Target, 50S ribosomal protein L17 from Pseudobdellovibrionaceae: MSSHKKLTKRFSRRNGPKKMLIKGLLVNLINNESIVTTKSKAFEIKRHFDKSITLAKKNDLNSLRILIARLSNKDAAIKLVKDIAPKFQTRNGGYTSVVKMPNRQGDNSPMALIKII

Starting nanobody: QVQLVESGGGLVQPGGSLRLSCAASGFTISTSDMGWFRQDPGKEREFVAALLRKPSSTAYADSVKGRFTISRDNAKNTLYLQMNNPKPEDTAVYYCARFEVVYVGGRLGLRFYWGQGTQVTVSS

Predicted starting complex, target first:
């Protein structure tokens, strides 16, 4: 069940369960600073985290409000703005590392660790 | 020196339960990223479960989610894998591991410290 994305992604993103899964994993990354998940989810989370850090670096009320809405989690948004984003003020992009776990060839979803640098 | 010693393997009936233990020495388990992996003969090791050093950060392979539980006892410096409702497909040598992110040749990778392994056999 891979590669369900089409060029018209907006209709596919109406499915709330997948959007909430990625949001939940993103919040877990923010709270724990590393998580283990499937490789495909790790790269998807990496994209969303990079966008969130870019916004969080602005460190203003409007950006915080947007992040609270995106994450559906006030504490995670505050941690991102106040604790995490300041580390990256002089960096543009590359805020996480994704490293593959050992996996069996030709089977299942490979796992990866994603870590905030 | 880092040393990991697995125990608790053996023969188990489908639908039963088994708890694997991993006694760690040479480092503190509560400040390390830990995991369980398994290997069929002639195949690569595969991920089973991870317990990252920050509290509440666990992950499981889809094939074991809801059936296996990773945990640790900090006082005993010991990692556990509770295997409930094992299936014949879970038959493997199980390895405890400590892992860390490292730079190797300018790229990020994982460095593993492996135990010796313990055999789990799920009979019919």
């Amino acid at each position: 069940m891979s590669s369900h994305k089409k060029l018209t992604k907006r209709f596919s993103r109406r499915n709330g369960p997948k959007k909430m899964l990625i949001k939940g994993l993103l919040v877990n990354l923010i709270n724990n600073e590393s998580i283990v998940t499937t490789k495909s989810k790790a790269f998807e989370i990496k994209r969303h985290f990079d966008k969130s850090i870019t916004l969080a670096k602005k460190n203003d009320l409007n950006s915080l409000r947007i992040l609270i809405a995106r994450l559906s989690n006030k504490d995670a948004a505050i941690k991102l703005v106040k604790d995490i984003a300041p580390k990256f003020q002089t960096r543009n992009g590359g805020y996480t590392s994704v490293v593959k776990m050992p996996n069996r060839q030709g089977d299942n979803s490979p796992m990866a660790l994603i870590k905030i640098i | 020196q880092v040393q990991l010693v697995e125990s608790g393997g053996g023969l188990v009936q489908p639908g039963g339960s088994l708890r694997l233990s991993c006694a760690a020495s040479g480092f503190t388990i509560s400040t390390s990223d830990m995991g369980w992996f398994r290997q069929d003969p002639g195949k690569e090791r595969e991920f089973v479960a991870a317990l990252l050093r920050k509290p509440s950060s666990t992950a499981y392979a889809d094939s074991v989610k809801g059936r296996f539980t990773i945990s640790r006892d900090n006082a005993k410096n010991t990692l556990y894998l509770q295997m409930n409702n094992p299936k014949p497909e879970d038959t493997a040598v199980y390895y405890c591991a400590r892992f860390e992110v490292v730079y190797v040749g300018g790229r990020l990778g994982l460095r593993f410290y492996w135990g010796q392994g313990t055999q789990v056999t799920v009979s019919s």

The site centers on two target strands, one carrying Ser34 to Val36 and the other Ser97 and Val99, and on the loop from Met101 to Arg104. The nanobody's CDR2 meets the first strand, CDR3 meets the second, and framework residues cover the loop. All mutations are in the nanobody, and both chains are numbered sequentially, without an antibody numbering scheme. The structures and outcomes described here are computed, not measured.

## Trial 1: positions 52, 57 and 108

Mutating leucine 52 to arginine, serine 57 to valine and leucine 108 to methionine gives a much poorer predicted binder than the starting design. The variant has no reliable placement on the target. Leu52 originally rests against the target's Ser34, Ile35 and Val36, a largely nonpolar patch that may suit a charge badly. However, the contacts of Ser57 with target Asn32 and Leu108 with target Ser97 are also at stake.

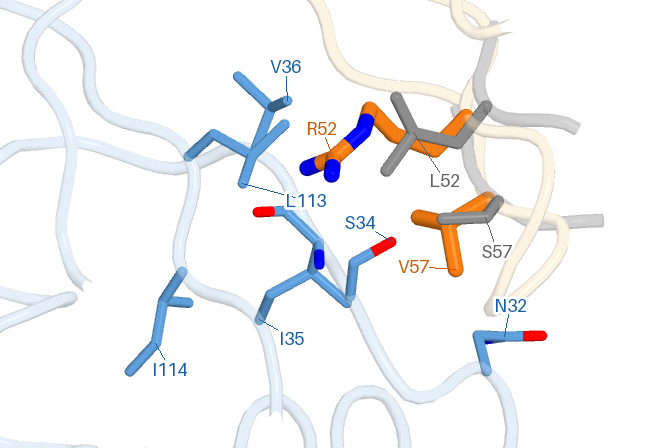
Leucine 52 to arginine and serine 57 to valine, overlaid on the earlier pose near target Asn32 and Ser34 to Val36, with old side chains gray, new ones orange and target residues blue. Throughout, dashed lines are the polar contacts of just the one model drawn; the text follows the consensus of the predictions, so the two can differ.

## Trial 2: positions 52, 110 and 112

Together, leucine 52 to phenylalanine, leucine 110 to threonine and phenylalanine 112 to asparagine are predicted to destabilize the complex severely. No dependable pose emerges. In CDR3, Leu110 normally covers the target's Val99 and Met101, and Phe112 covers its Pro102. Smaller, polar replacements probably bury this surface less well, though the bulkier residue 52 may contribute.

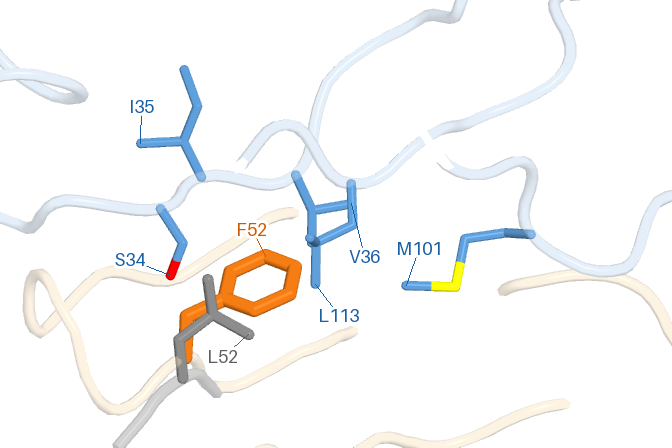
Leucine 52 to phenylalanine, overlaid on the earlier pose beside target Ser34, Ile35 and Val36.

## Trial 3: position 110

Leucine 110 to asparagine alone yields a far poorer predicted binder, whose position on the target is uncertain. Asparagine is close to leucine in size, but the hydrocarbon side chains of target Val99 and Met101's thioether offer its amide no good hydrogen-bond partner. This suggests that the contact depends on nonpolar character.

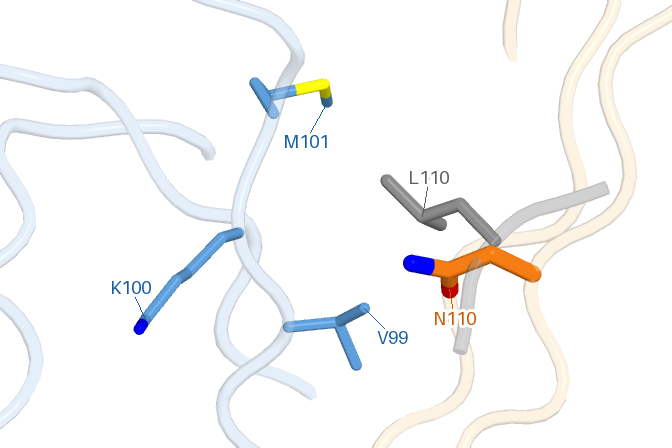
Leucine 110 to asparagine, overlaid on the earlier pose beside target Val99, Lys100 and Met101.

## Trial 4: positions 29, 108 and 109

With isoleucine 29 to valine, leucine 108 to proline and glycine 109 to tyrosine, the nanobody is a better predicted binder and becomes the best design so far. Pro108 retains the contact with target Ser97 and adds Val99. The binder's Tyr103 gains a hydrogen bond to Ser97, while its Phe99 loses contact with target Leu113.

Residue 109 only grazes Val99 before and after, and residue 29 in CDR1 has no consistent target contact. Adding a proline and removing a glycine may stiffen CDR3 in a useful shape, but no mutation is tested separately.

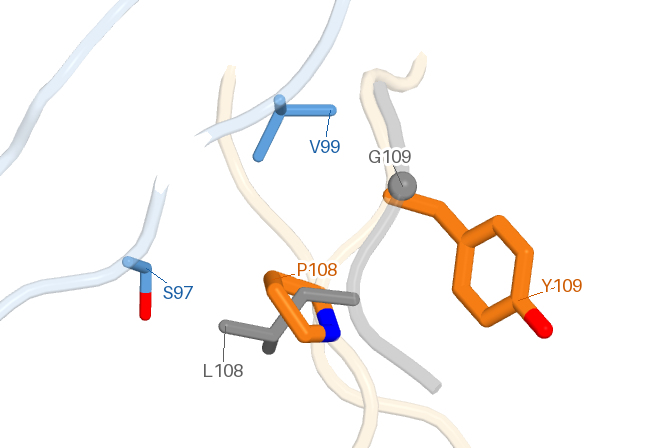
Leucine 108 to proline and glycine 109 to tyrosine, with target Ser97 and Val99.

## Trial 5: positions 59, 101 and 103

Alanine 59 to tryptophan, valine 101 to tyrosine and tyrosine 103 to asparagine are predicted to destabilize the complex greatly relative to the best design so far. The variant cannot be placed with confidence. Large rings may crowd the places where Ala59 meets target Val36 and Val101 meets target Lys115. Asparagine may also be too short to reproduce Tyr103's hydrogen bond to Ser97.

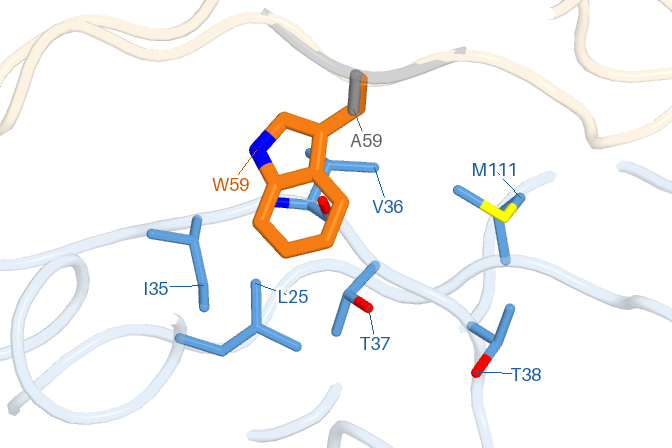
Alanine 59 to tryptophan, overlaid on the earlier pose near target Ile35, Val36 and Thr37.

## Trial 6: position 55

Proline 55 to glycine is predicted to stabilize the complex and is carried forward. This CDR2 residue goes from lying against target Asn32 to brushing it. Elsewhere, the binder's Phe99 regains target Leu113, and Tyr103 now packs against Ser97. A more flexible CDR2 may let the whole binding face settle more closely.

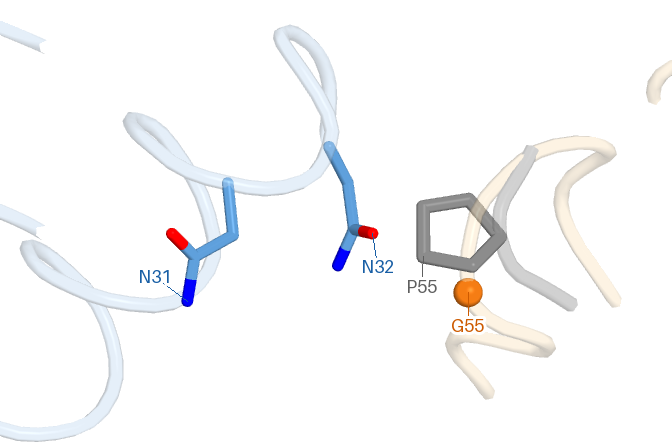
Proline 55 to glycine, with target Asn31 and Asn32.

## Trial 7: positions 53, 56 and 111

The combination of arginine 53 to tryptophan, serine 56 to aspartate and arginine 111 to glutamate makes a better predicted binder, and all three are kept. None of these positions touches the target consistently, before or after, and the binder's Lys54 stops packing against target Asn32. The contacts therefore do not explain the gain. One possibility is that a more negative nanobody suits a target rich in lysine and arginine.

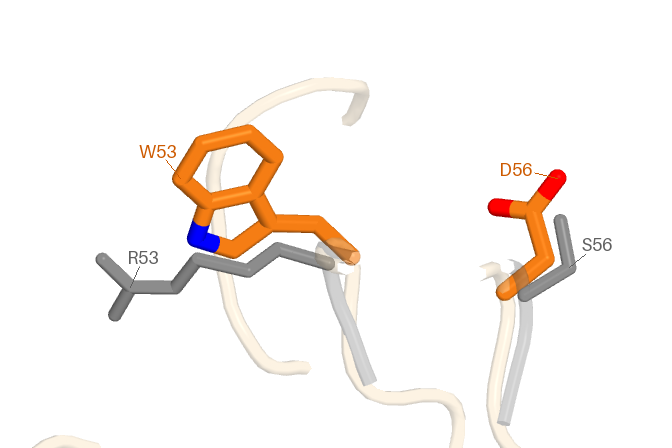
Arginine 53 to tryptophan and serine 56 to aspartate, with no target residue near enough to be drawn.

## Trial 8: position 110

Leucine 110 to asparagine, now made in the updated design, is predicted to destabilize the complex sharply. As in trial 3, no reliable pose remains. The accumulated changes apparently cannot compensate for losing the nonpolar cover over target Val99 and Met101.

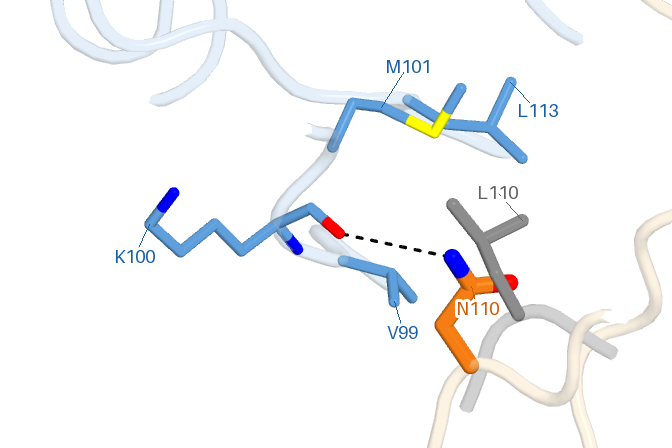
Leucine 110 to asparagine, with target Val99, Met101 and Leu113.

## Trial 9: positions 52, 54 and 55

A much poorer predicted binder results from leucine 52 to phenylalanine, lysine 54 to arginine and glycine 55 to serine. Phe52 keeps target Ser34 and Val36 but trades Ile35 for Leu113. Lys54 forms a salt bridge with target Glu33 in the best design so far, and Arg54 loses it despite having the same charge.

Ser55 gains packing and a backbone hydrogen bond at target Asn32. In the framework, however, Phe47 loses target Met111 and Asp62 loses a hydrogen bond to target Ser109. The altered CDR2 may shift the nanobody enough to outweigh its local gains.

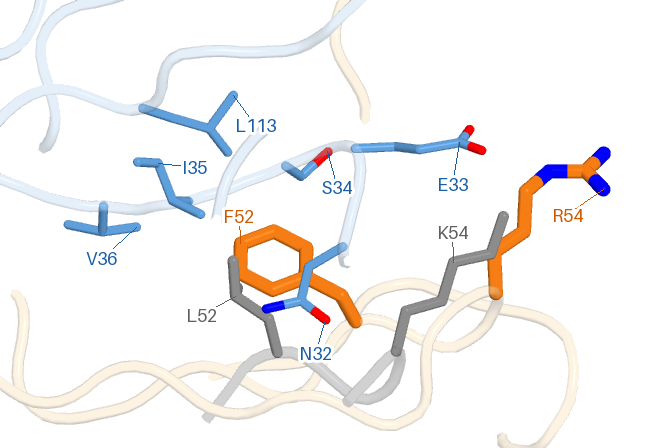
Leucine 52 to phenylalanine and lysine 54 to arginine, with target Asn32 to Val36 and Leu113.

## Trial 10: positions 52, 103 and 109

Leucine 52 to glutamine, tyrosine 103 to tryptophan and tyrosine 109 to threonine are predicted to destabilize the complex heavily. The binding mode becomes uncertain. Glutamine brings a polar amide to the patch around target Val36, and tryptophan lacks the hydroxyl that probably links Tyr103 to target Ser97. Either could matter, as could the change at the peripheral position 109.

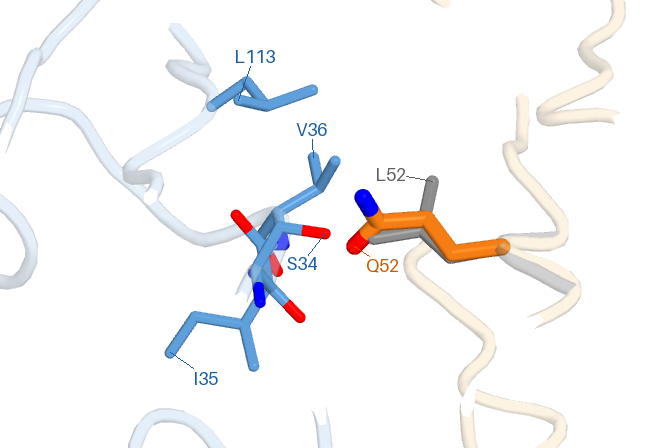
Leucine 52 to glutamine, overlaid on the earlier pose near target Ser34, Ile35 and Val36.

## Trial 11: positions 57, 99 and 110

The variant carrying serine 57 to glycine, phenylalanine 99 to tryptophan and leucine 110 to tryptophan is a far poorer predicted binder. It finds no convincing pose. Ser57 makes only glancing contacts, whereas Phe99 and Leu110 both press on target Met101. Two tryptophans may overfill that shared space, even though they are hydrophobic.

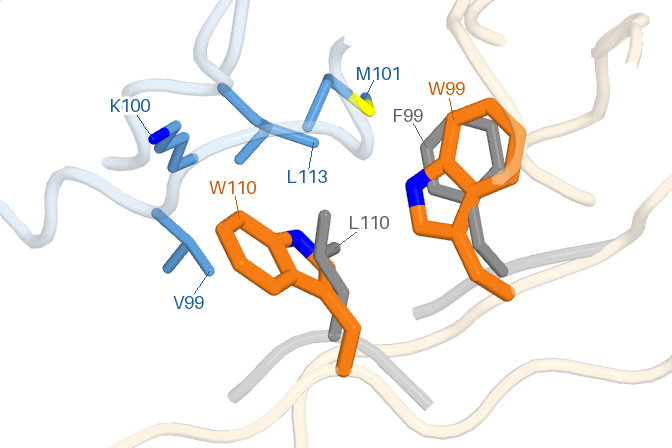
Leucine 110 to tryptophan and phenylalanine 99 to tryptophan, overlaid on the earlier pose near target Val99, Met101 and Leu113.

## Trial 12: positions 99, 103 and 108

A large predicted destabilization follows phenylalanine 99 to leucine, tyrosine 103 to tryptophan and proline 108 to isoleucine. With no trustworthy pose, the cause is unclear. Leucine may not span target Met101 and Leu113 as Phe99 does, and the other two mutations reshape the part of CDR3 that holds target Ser97.

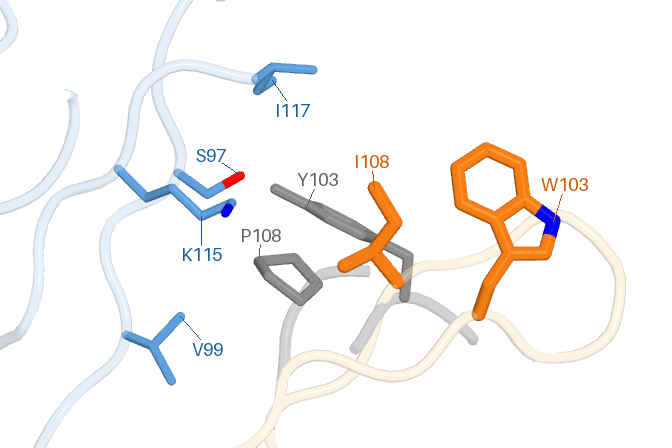
Tyrosine 103 to tryptophan and proline 108 to isoleucine, overlaid on the earlier pose near target Ser97 and Val99.

## Trial 13: position 54

On its own, lysine 54 to glycine produces a much poorer predicted binder with no well-defined pose. Glycine cannot form the salt bridge to target Glu33, and next to Gly55 it may leave CDR2 too loose. Arginine also loses this bridge in trial 9, which suggests that lysine's geometry matters along with its charge.

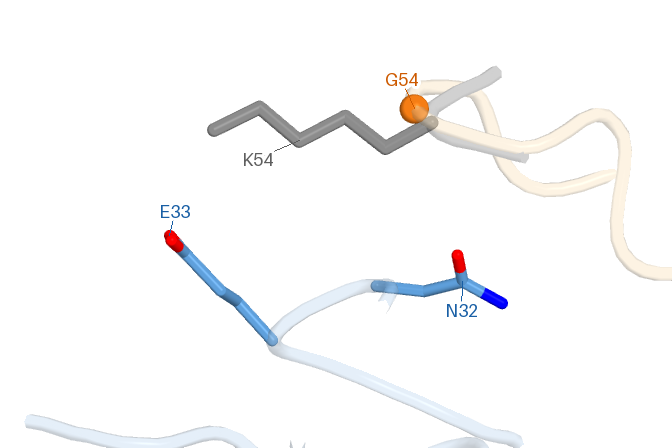
Lysine 54 to glycine, overlaid on the earlier pose beside target Asn32 and Glu33.

## Trial 14: positions 50, 55 and 109

Combining alanine 50 to leucine, glycine 55 to serine and tyrosine 109 to histidine is predicted to destabilize the complex strongly. No credible pose is found. The original residues only skim target Val36, Asn32 and Val99, respectively, so lost contacts explain little. Crowding by Leu50 or a changed CDR2 backbone is possible.

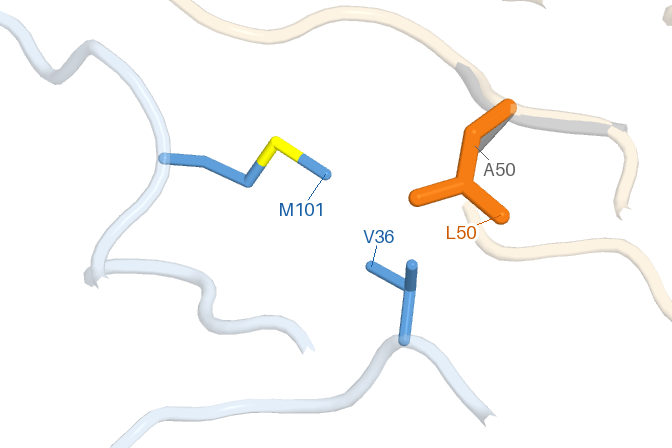
Alanine 50 to leucine, overlaid on the earlier pose near target Val36 and Met101.

## Trial 15: positions 59, 99 and 101

Alanine 59 to glycine, phenylalanine 99 to tryptophan and valine 101 to isoleucine give a poorer predicted binder. Gly59 retains only a marginal contact with target Val36, and Trp99 keeps target Met101 but loses Leu113. Ile101 preserves valine's contacts with target Leu113 and Lys115. Binder Asp62 also loses its hydrogen bond to target Ser109. Added packing by the binder's Ala50 and Ser57 apparently does not offset these losses.

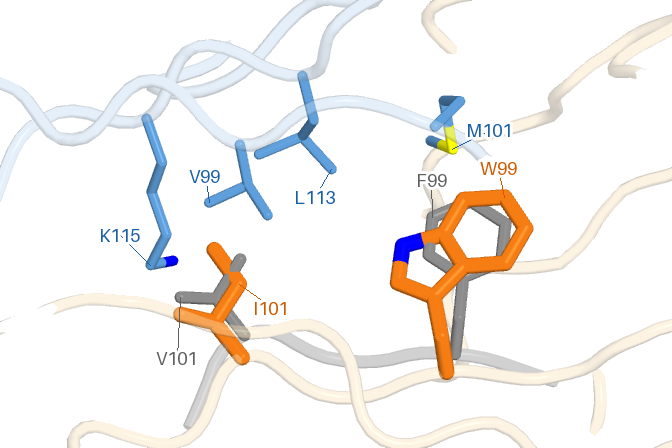
Valine 101 to isoleucine and phenylalanine 99 to tryptophan, with target Met101, Leu113 and Lys115.

## Trial 16: positions 109, 110 and 112

Tyrosine 109 to isoleucine, leucine 110 to tyrosine and phenylalanine 112 to leucine leave a far poorer predicted binder. Its placement is unresolved. Tyrosine may be too bulky for Leu110's place on target Val99 and Met101, and Leu112 lacks the ring that lies against target Pro102. The individual effects cannot be separated.

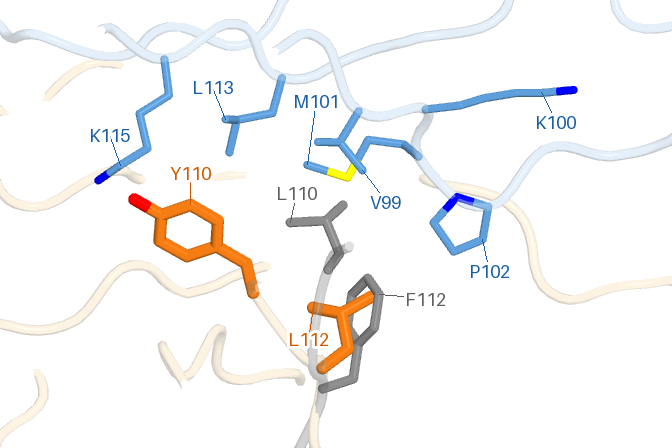
Leucine 110 to tyrosine and phenylalanine 112 to leucine, overlaid on the earlier pose near target Val99, Met101 and Pro102.

## The resulting design

The best design overall comes from trial 7 and includes the mutations of trials 4 and 6. It is a far better predicted binder than the starting nanobody, with a confidently modelled interface.

Final sequence: QVQLVESGGGLVQPGGSLRLSCAASGFTVSTSDMGWFRQDPGKEREFVAALLWKGDSTAYADSVKGRFTISRDNAKNTLYLQMNNPKPEDTAVYYCARFEVVYVGGRPYLEFYWGQGTQVTVSS

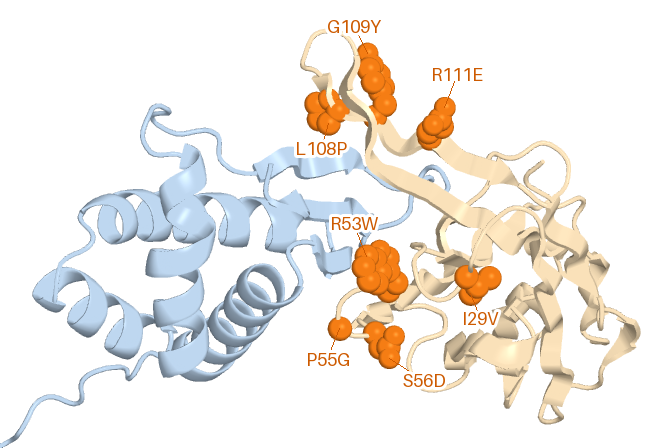
The whole final complex, with the target pale blue, the binder pale orange and side chains that differ from the start as orange spheres.

## What the target wants from a binder

The predictions favor closely fitted nonpolar cover over the target's Val99, Met101, Pro102 and Leu113, supplied by the binder's Leu110, Phe99 and Phe112 together with framework Phe37 and Phe47. Around target Val36, they favor Leu52 and the small Ala59.

Polar contacts border this core. Binder Lys54 pairs with target Glu33, Asp40 and Glu46 pair with target Arg104, and Tyr103 and Asp62 hydrogen-bond to target Ser97 and Ser109, respectively. The predictions also favor glycine at binder position 55 and, as parts of combined changes, proline at 108 and a more negative net charge.

Single mutations give the firmest warnings, against asparagine at 110 and glycine at 54. Combined mutations suggest also avoiding large rings at 110, tryptophan at 99, and polar or bulkier residues at 52.